# Mutating a minibinder against a SipL SPOCS domain-containing protein

The target was a SipL SPOCS domain-containing protein from Bacillota.

Target sequence: MKACRCIGQNVVEIIGLCDFDQFAIGLNKCDLGQWTQISIPEVLQLPCSKPDIATIDTILIDVQIKLAKVIRTPAGECGYPIVNSEGLRLTGKKLAIEGVLQQKIVYTAALCDQPVHFVHFEIPFSAFIVLACDTCMDQKFFIETCVEDVFAIDFNCREIFKNVTLFIQAIPIESCRRNIY

Starting binder sequence: GSELDRQLEEYFEQMLQIAREYGLGPSAEAQIERRREAARKAKTTERKRKLAEVAKENLEQMKELAAQQ

All the structures and outcomes here were computed, and none was measured in an experiment.

## L24F/I32T/E57D

The first design, L24F/I32T/E57D, scored far below the starting binder, which remained the incumbent, our best design so far. Originally, binder L24 lay against target F155, binder I32 against target F151, and binder E57 hydrogen-bonded to target S39 and N163. The model could not place the mutant reliably, and the loss could not be assigned to any one mutation.

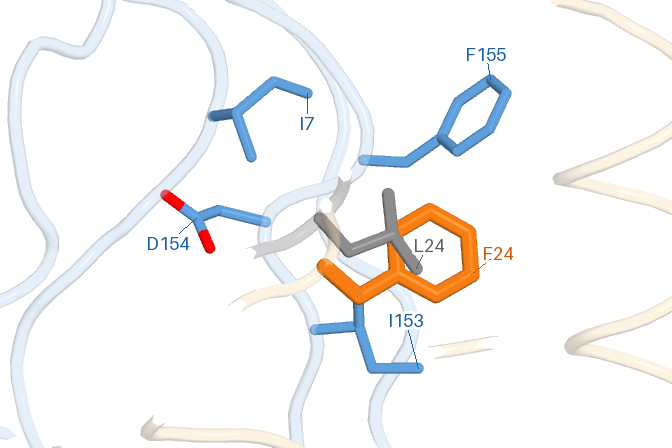
L24F near target I7, I153 and F155, with the old side chain in gray, the new one in orange and target residues in blue. Here and below, any dashes link polar atoms that lie close in one sampled model; only those that persist from model to model count as bonds in the text.

## A66Y/Q69Y

A66Y/Q69Y was predicted to bind much worse. Both tyrosines did find partners: binder Y66 met target I153 and F155, while binder Y69 touched F155 and hydrogen-bonded to target N156. But binder I18 and L24 came off F155, and binder N58 off target F161. The rings may have displaced more useful packing than they supplied.

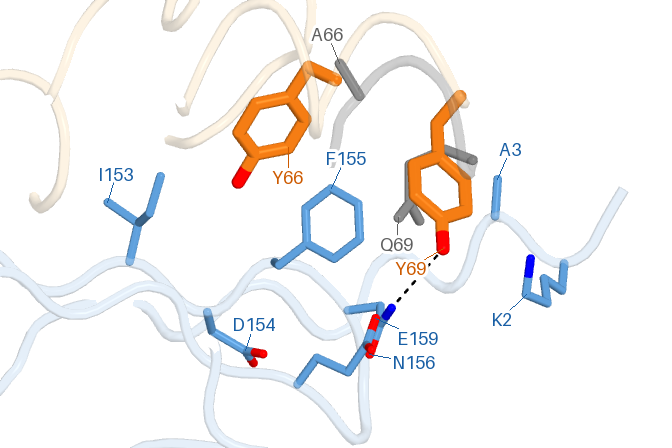
A66Y/Q69Y with target I153, F155 and N156.

## R35N

R35N was predicted to improve binding and became the incumbent. The arginine had formed a salt bridge with target D149, bonded to the V150 backbone and rested on F151. Asparagine made only a hydrogen bond to D149. Elsewhere, though, binder R34 took over the salt bridge, and binder E46 and E57 reached target W35 and P41, respectively. Perhaps the shorter side chain let other residues settle closer.

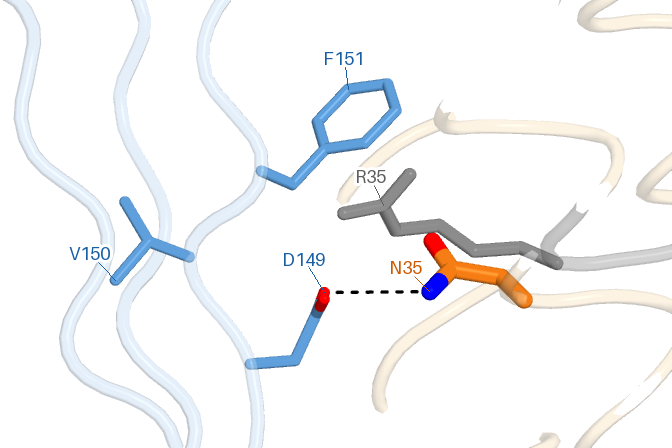
R35N beside target D149, V150 and F151.

## N58D

Added to R35N, N58D was expected to hurt badly. Binder N58 had sat against target F151 and F161 and hydrogen-bonded to N163; with aspartate, no convincing complex emerged. The two side chains have nearly the same shape, so the likely costs were a charge buried beside aromatic rings and the loss of a hydrogen-bond donor.

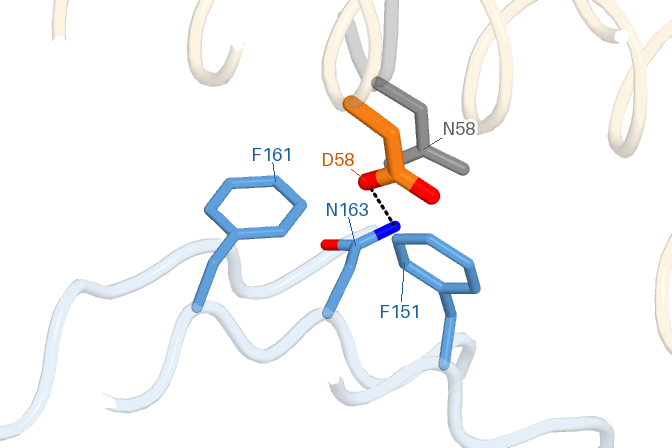
N58D among target F151, F161 and N163.

## G23N/L51K/V54F

By the model, G23N/L51K/V54F was far less likely to bind. All three original residues had only grazed the target: the glycine at Q9, the leucine at E148, and the valine at Q37, S39, N163 and T165. Those faint contacts did not explain the drop, and the mutant's placement was too uncertain to interpret.

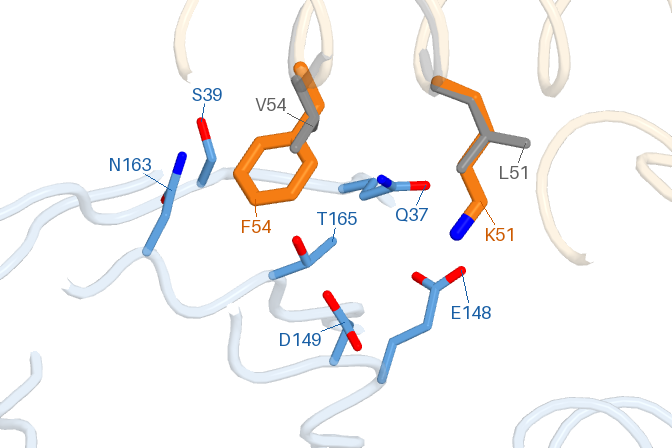
L51K/V54F laid onto the incumbent's pose, near target E148, D149, N163 and T165.

## S27H/K50N/N58V

S27H/K50N/N58V scored far below the incumbent, with no dependable binding geometry. Binder S27 had touched target N10 and bonded to the V11 backbone, while binder K50 only brushed target Q37. Histidine may have been too bulky for the serine's place, and valine could not keep the hydrogen bond to target N163, but neither was tested alone.

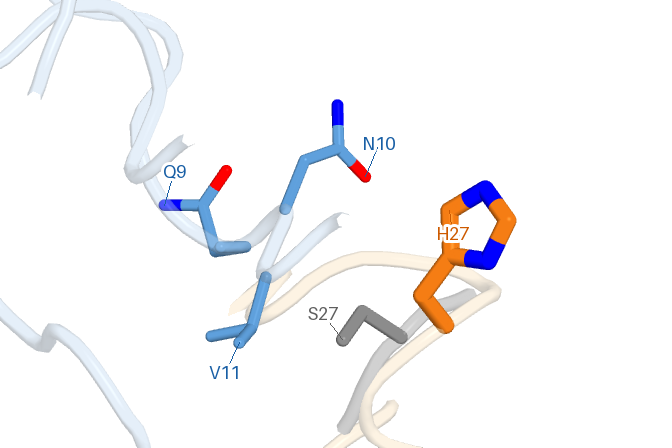
S27H superimposed on the incumbent's pose, with target Q9, N10 and V11.

## L51K/V54F/N58L

L51K/V54F/N58L was predicted to bind better, and all three mutations joined R35N in the incumbent. Binder K51 formed salt bridges with target E148 and D149. Binder F54 spread over target D149, N163 and T165, and binder L58 offered target F151 and F161 a fully nonpolar partner. Each made chemical sense, although the gain belonged to the set.

The binder also shifted. Its A28 reached target F151, its I18 and L24 left target F155, and its R34 traded the salt bridge with target D149 for contact with target L17 and a hydrogen bond to the C18 backbone.

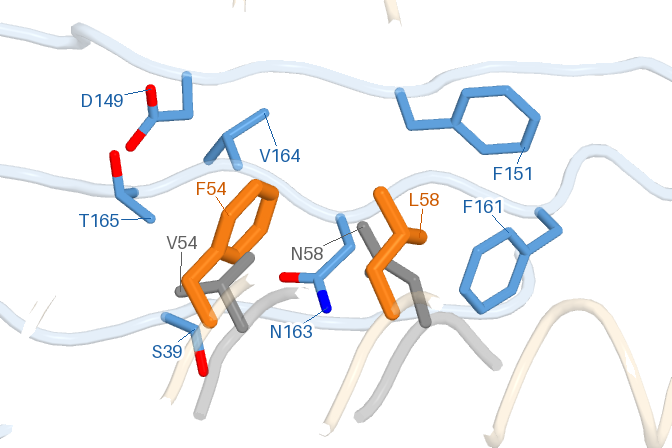
V54F/N58L with target D149, F151, F161, N163 and T165.

## L24F/N35D

L24F/N35D was predicted to impair binding severely. In the incumbent, binder L24 touched target I7, and binder N35 lay against target D149 while bonding to the V150 backbone. The mutant could not be positioned with confidence. Repulsion between the new aspartate and target D149 was a plausible cause, though L24F may have contributed.

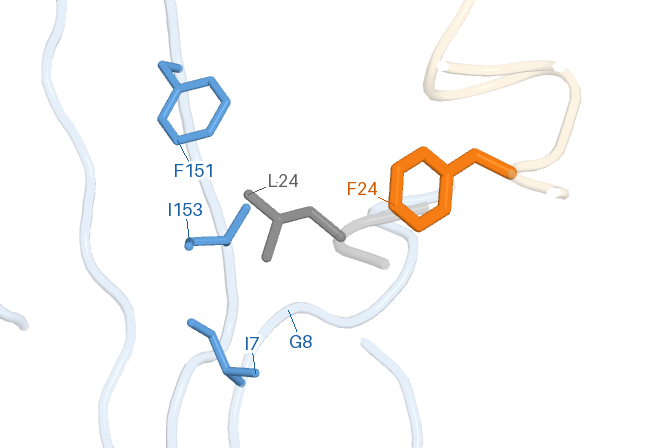
L24F laid onto the incumbent's pose, near target I7, G8, F151 and I153.

## G23N

On its own, G23N scored far below the incumbent. Neither residue at this loop position made steady contact with the target, yet binder R34 lost its bond to the backbone of target C18. Glycine allows unusual backbone angles, which the loop may have needed. This suggested that G23N had also burdened the earlier G23N/L51K/V54F design, although that one lacked N58L as well.

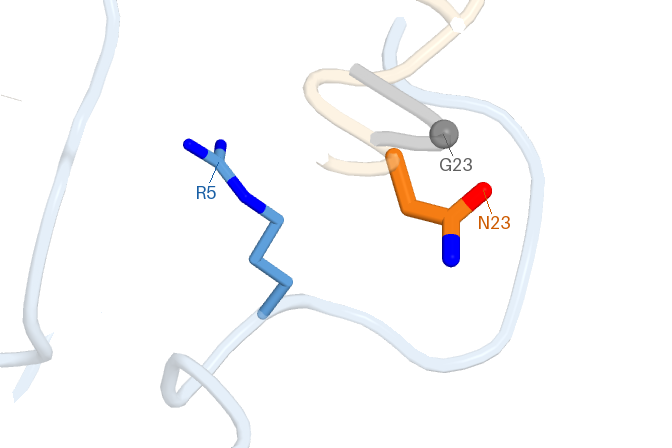
G23N shown with target R5.

## Y22W

Y22W made the design much less likely to bind, by the model, and left its position on the target unresolved. Binder Y22, in the first helix, had no lasting target contact, so the interface offered no explanation. The larger ring might have disturbed the binder's own packing.

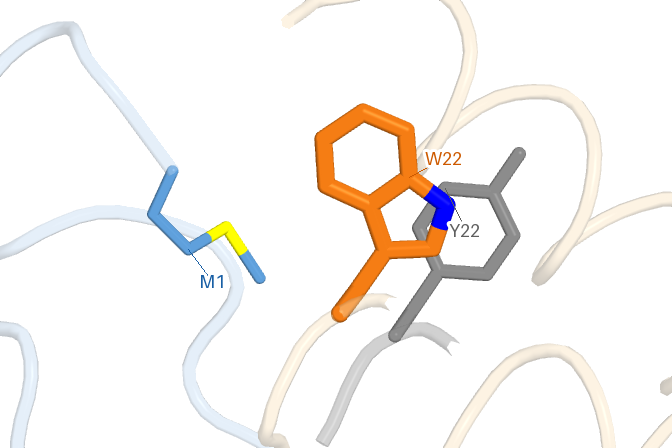
Y22W shown with target M1.

## L24F/N35H

L24F/N35H was expected to hurt. Binder F24 met target I153 instead of I7, and binder H35 lay on target D149 and F151 without asparagine's bond to the V150 backbone. Binder R34 swung from target L17 and C18 toward D149 and V150, and binder A28 left target F151. The new contacts apparently did not repay those losses.

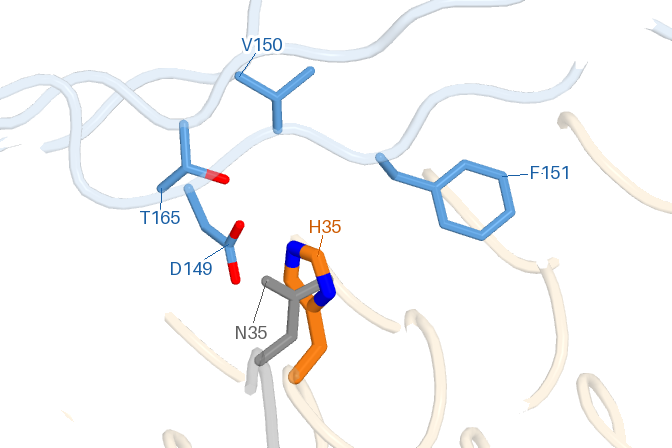
N35H beside target D149, V150, F151 and T165.

## N35H/E46R/F54I

N35H/E46R/F54I was predicted to bind worse than the incumbent. Binder R46 looked well suited, forming a salt bridge with target E86, touching L88 and bonding to the W35 backbone. However, binder I54 sat on target Q37, I38 and S39, away from the phenylalanine's patch, and binder H35 again lacked the bond to target V150. Binder A28 and R34 lost the same contacts as in the previous design.

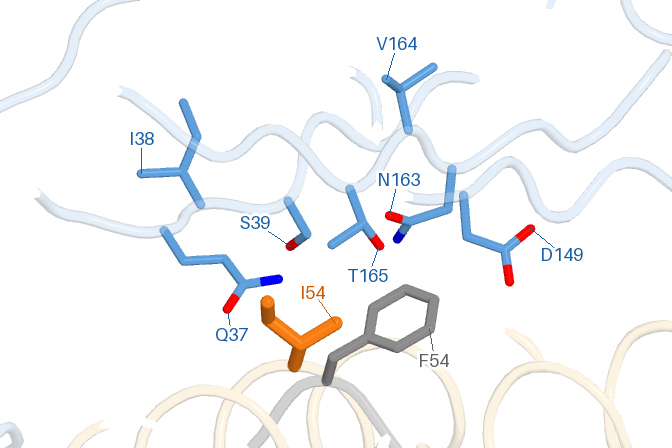
F54I with target Q37, I38, S39, D149, N163 and T165.

## K43L/A52L

K43L/A52L scored above the incumbent, and both mutations were carried forward. In a binder loop, L43 now leaned on target K29, where the lysine had made no steady contact. Leucine can pack along a lysine's hydrocarbon stem without repelling its charge, which may have helped. Binder position 52 had no steady target contact before or after, so any benefit there probably arose within the binder.

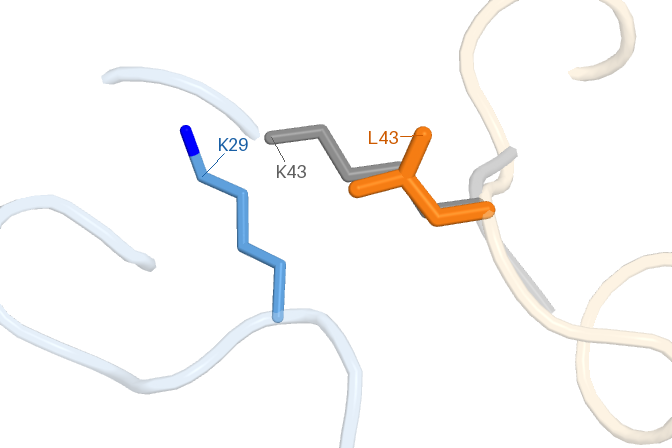
K43L beside target K29.

## F54I

F54I alone was predicted to impair binding greatly. Once more the side chain left target D149, N163 and T165 for Q37, I38 and S39. Binder A28 lost target F151, and binder R34 exchanged target L17 and C18 for D149. The branched isoleucine seemed unable to stand in for a flat ring without rearranging the interface.

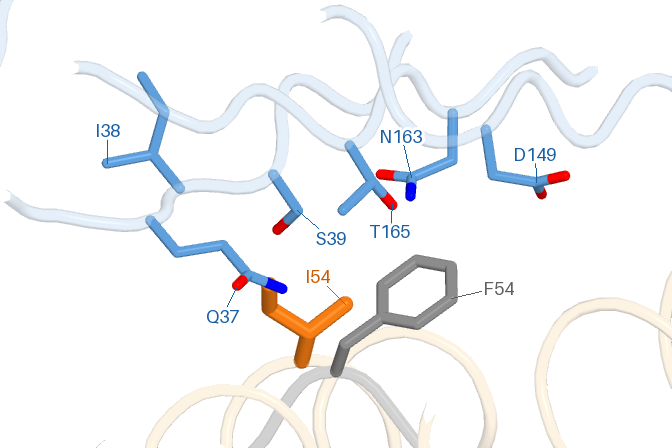
F54I among target Q37, I38, S39, D149, N163 and T165.

## F54N

F54N scored below the incumbent. Asparagine only skimmed target Q37, S39 and T165, and binder E57 lost its hydrogen bond to target S39, although binder L58 gained target N163. Notably, this polar residue cost less than isoleucine had, and it spared the contacts of binder A28 and R34. Shape therefore seemed to matter more here than hydrophobicity alone.

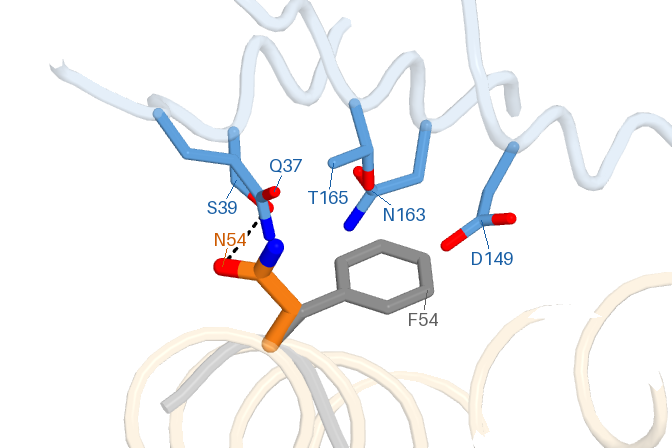
F54N with target Q37, S39, D149, N163 and T165.

## N35W/R47W/K50S

Much worse binding was predicted for N35W/R47W/K50S, which yielded no trustworthy complex. Binder R47 had nestled among target F20, L32, W35 and F167, with a hydrogen bond to Q37 and a salt bridge to E148. Binder K50 had lain along target W35 and Q37, and binder N35 against target D149. With three engaged positions changed together, any could have been responsible.

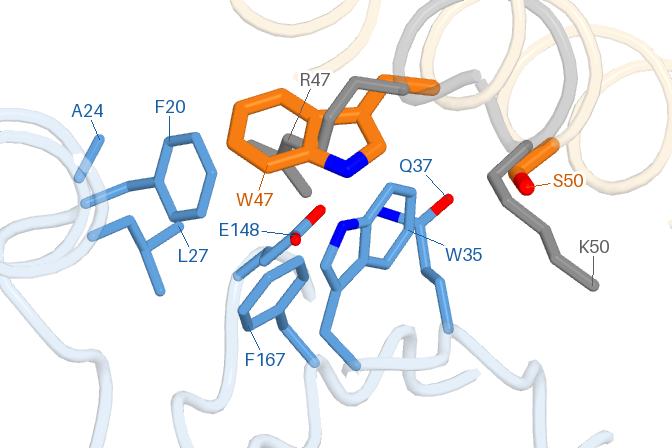
R47W/K50S with target F20, W35, Q37, E148 and F167.

## R34L/R47K/Q69H

R34L/R47K/Q69H was expected to hurt severely, and the model found no reliable fit. Leucine could not reproduce the hydrogen bonds from binder R34 to the backbone of target C18 and E148. Lysine kept the charge of binder R47 but lacked its flat guanidinium group. Binder Q69 had scarcely reached target F155, making the arginines the likelier suspects.

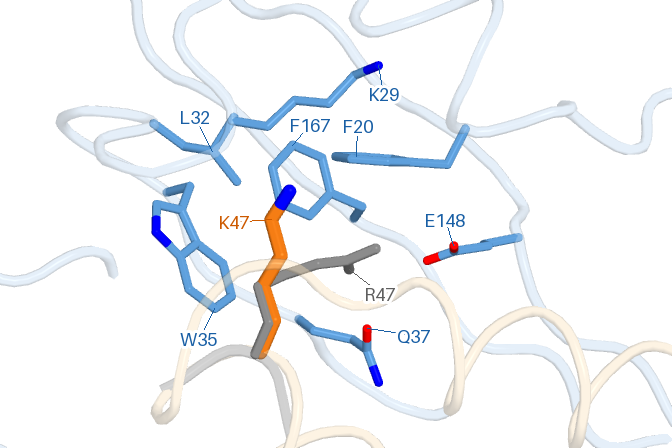
R47K superimposed on the incumbent's pose, among target F20, L32, W35, Q37, E148 and F167.

## R34I

R34I scored far below the incumbent and had no well-defined placement on the target. This design isolated binder R34, which had rested on target L17 while bonding to the backbone at C18 and E148. Isoleucine offered nonpolar surface but neither the reach nor the hydrogen-bond donors, which probably explained the loss.

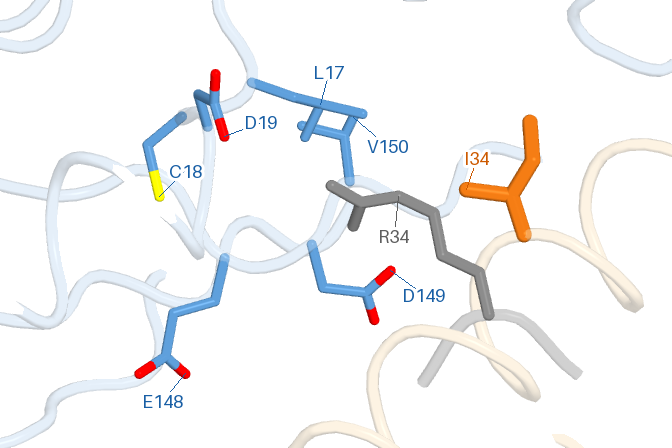
R34I with target L17, C18, E148 and D149.

## The design carrying R35N/K43L/L51K/A52L/V54F/N58L

The best design overall combined R35N, L51K/V54F/N58L and K43L/A52L. It was predicted to bind far better than the starting binder, with a confidently modelled interface.

Final binder sequence: GSELDRQLEEYFEQMLQIAREYGLGPSAEAQIERNREAARKALTTERKRKKLEFAKELLEQMKELAAQQ

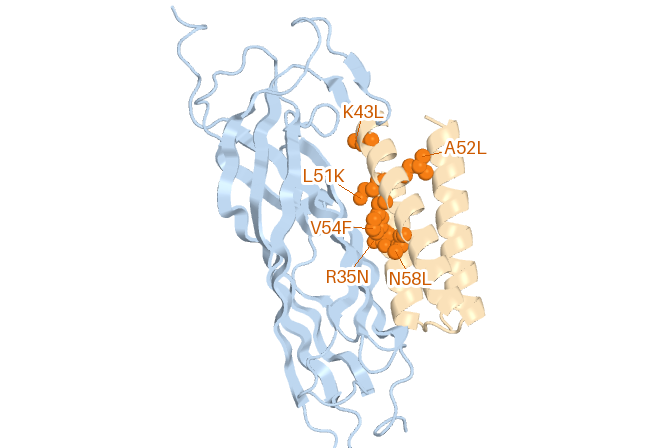
The whole final complex, with the target in pale blue, the binder in pale orange and the side chains that differ from the start as orange spheres.

So what did this target want? The predictions favored an interface carried mainly by the binder's second and third helices, with nonpolar cover over the target's aromatic residues. Binder A28, I32, L58 and M62 gathered on target F151, while binder L58 and L65 covered target F161, with L65 also reaching F155. At binder position 54, a flat ring across target D149, N163 and T165 was preferred to either isoleucine or asparagine.

Around target E148 and D149, the predictions favored long, positive side chains. Binder K51 paired with both acids, binder R34 bonded to the target backbone, and binder R47 combined a salt bridge with packing among target F20, L32, W35 and F167. Of these, only R34 was tested alone. Positive charge was not favored everywhere, since a compact, neutral asparagine scored above arginine at binder position 35. At the edge, a leucine facing target K29 was favored together with A52L.

The predictions argued against aspartate at binder position 58, isoleucine at 34, and paired tyrosines at 66 and 69. Designs with phenylalanine at 24, or with aspartate, histidine or tryptophan at 35, also scored lower, though always alongside other mutations. Finally, the predictions favored keeping binder Y22 and G23, where single mutations were costly even without steady contact with the target.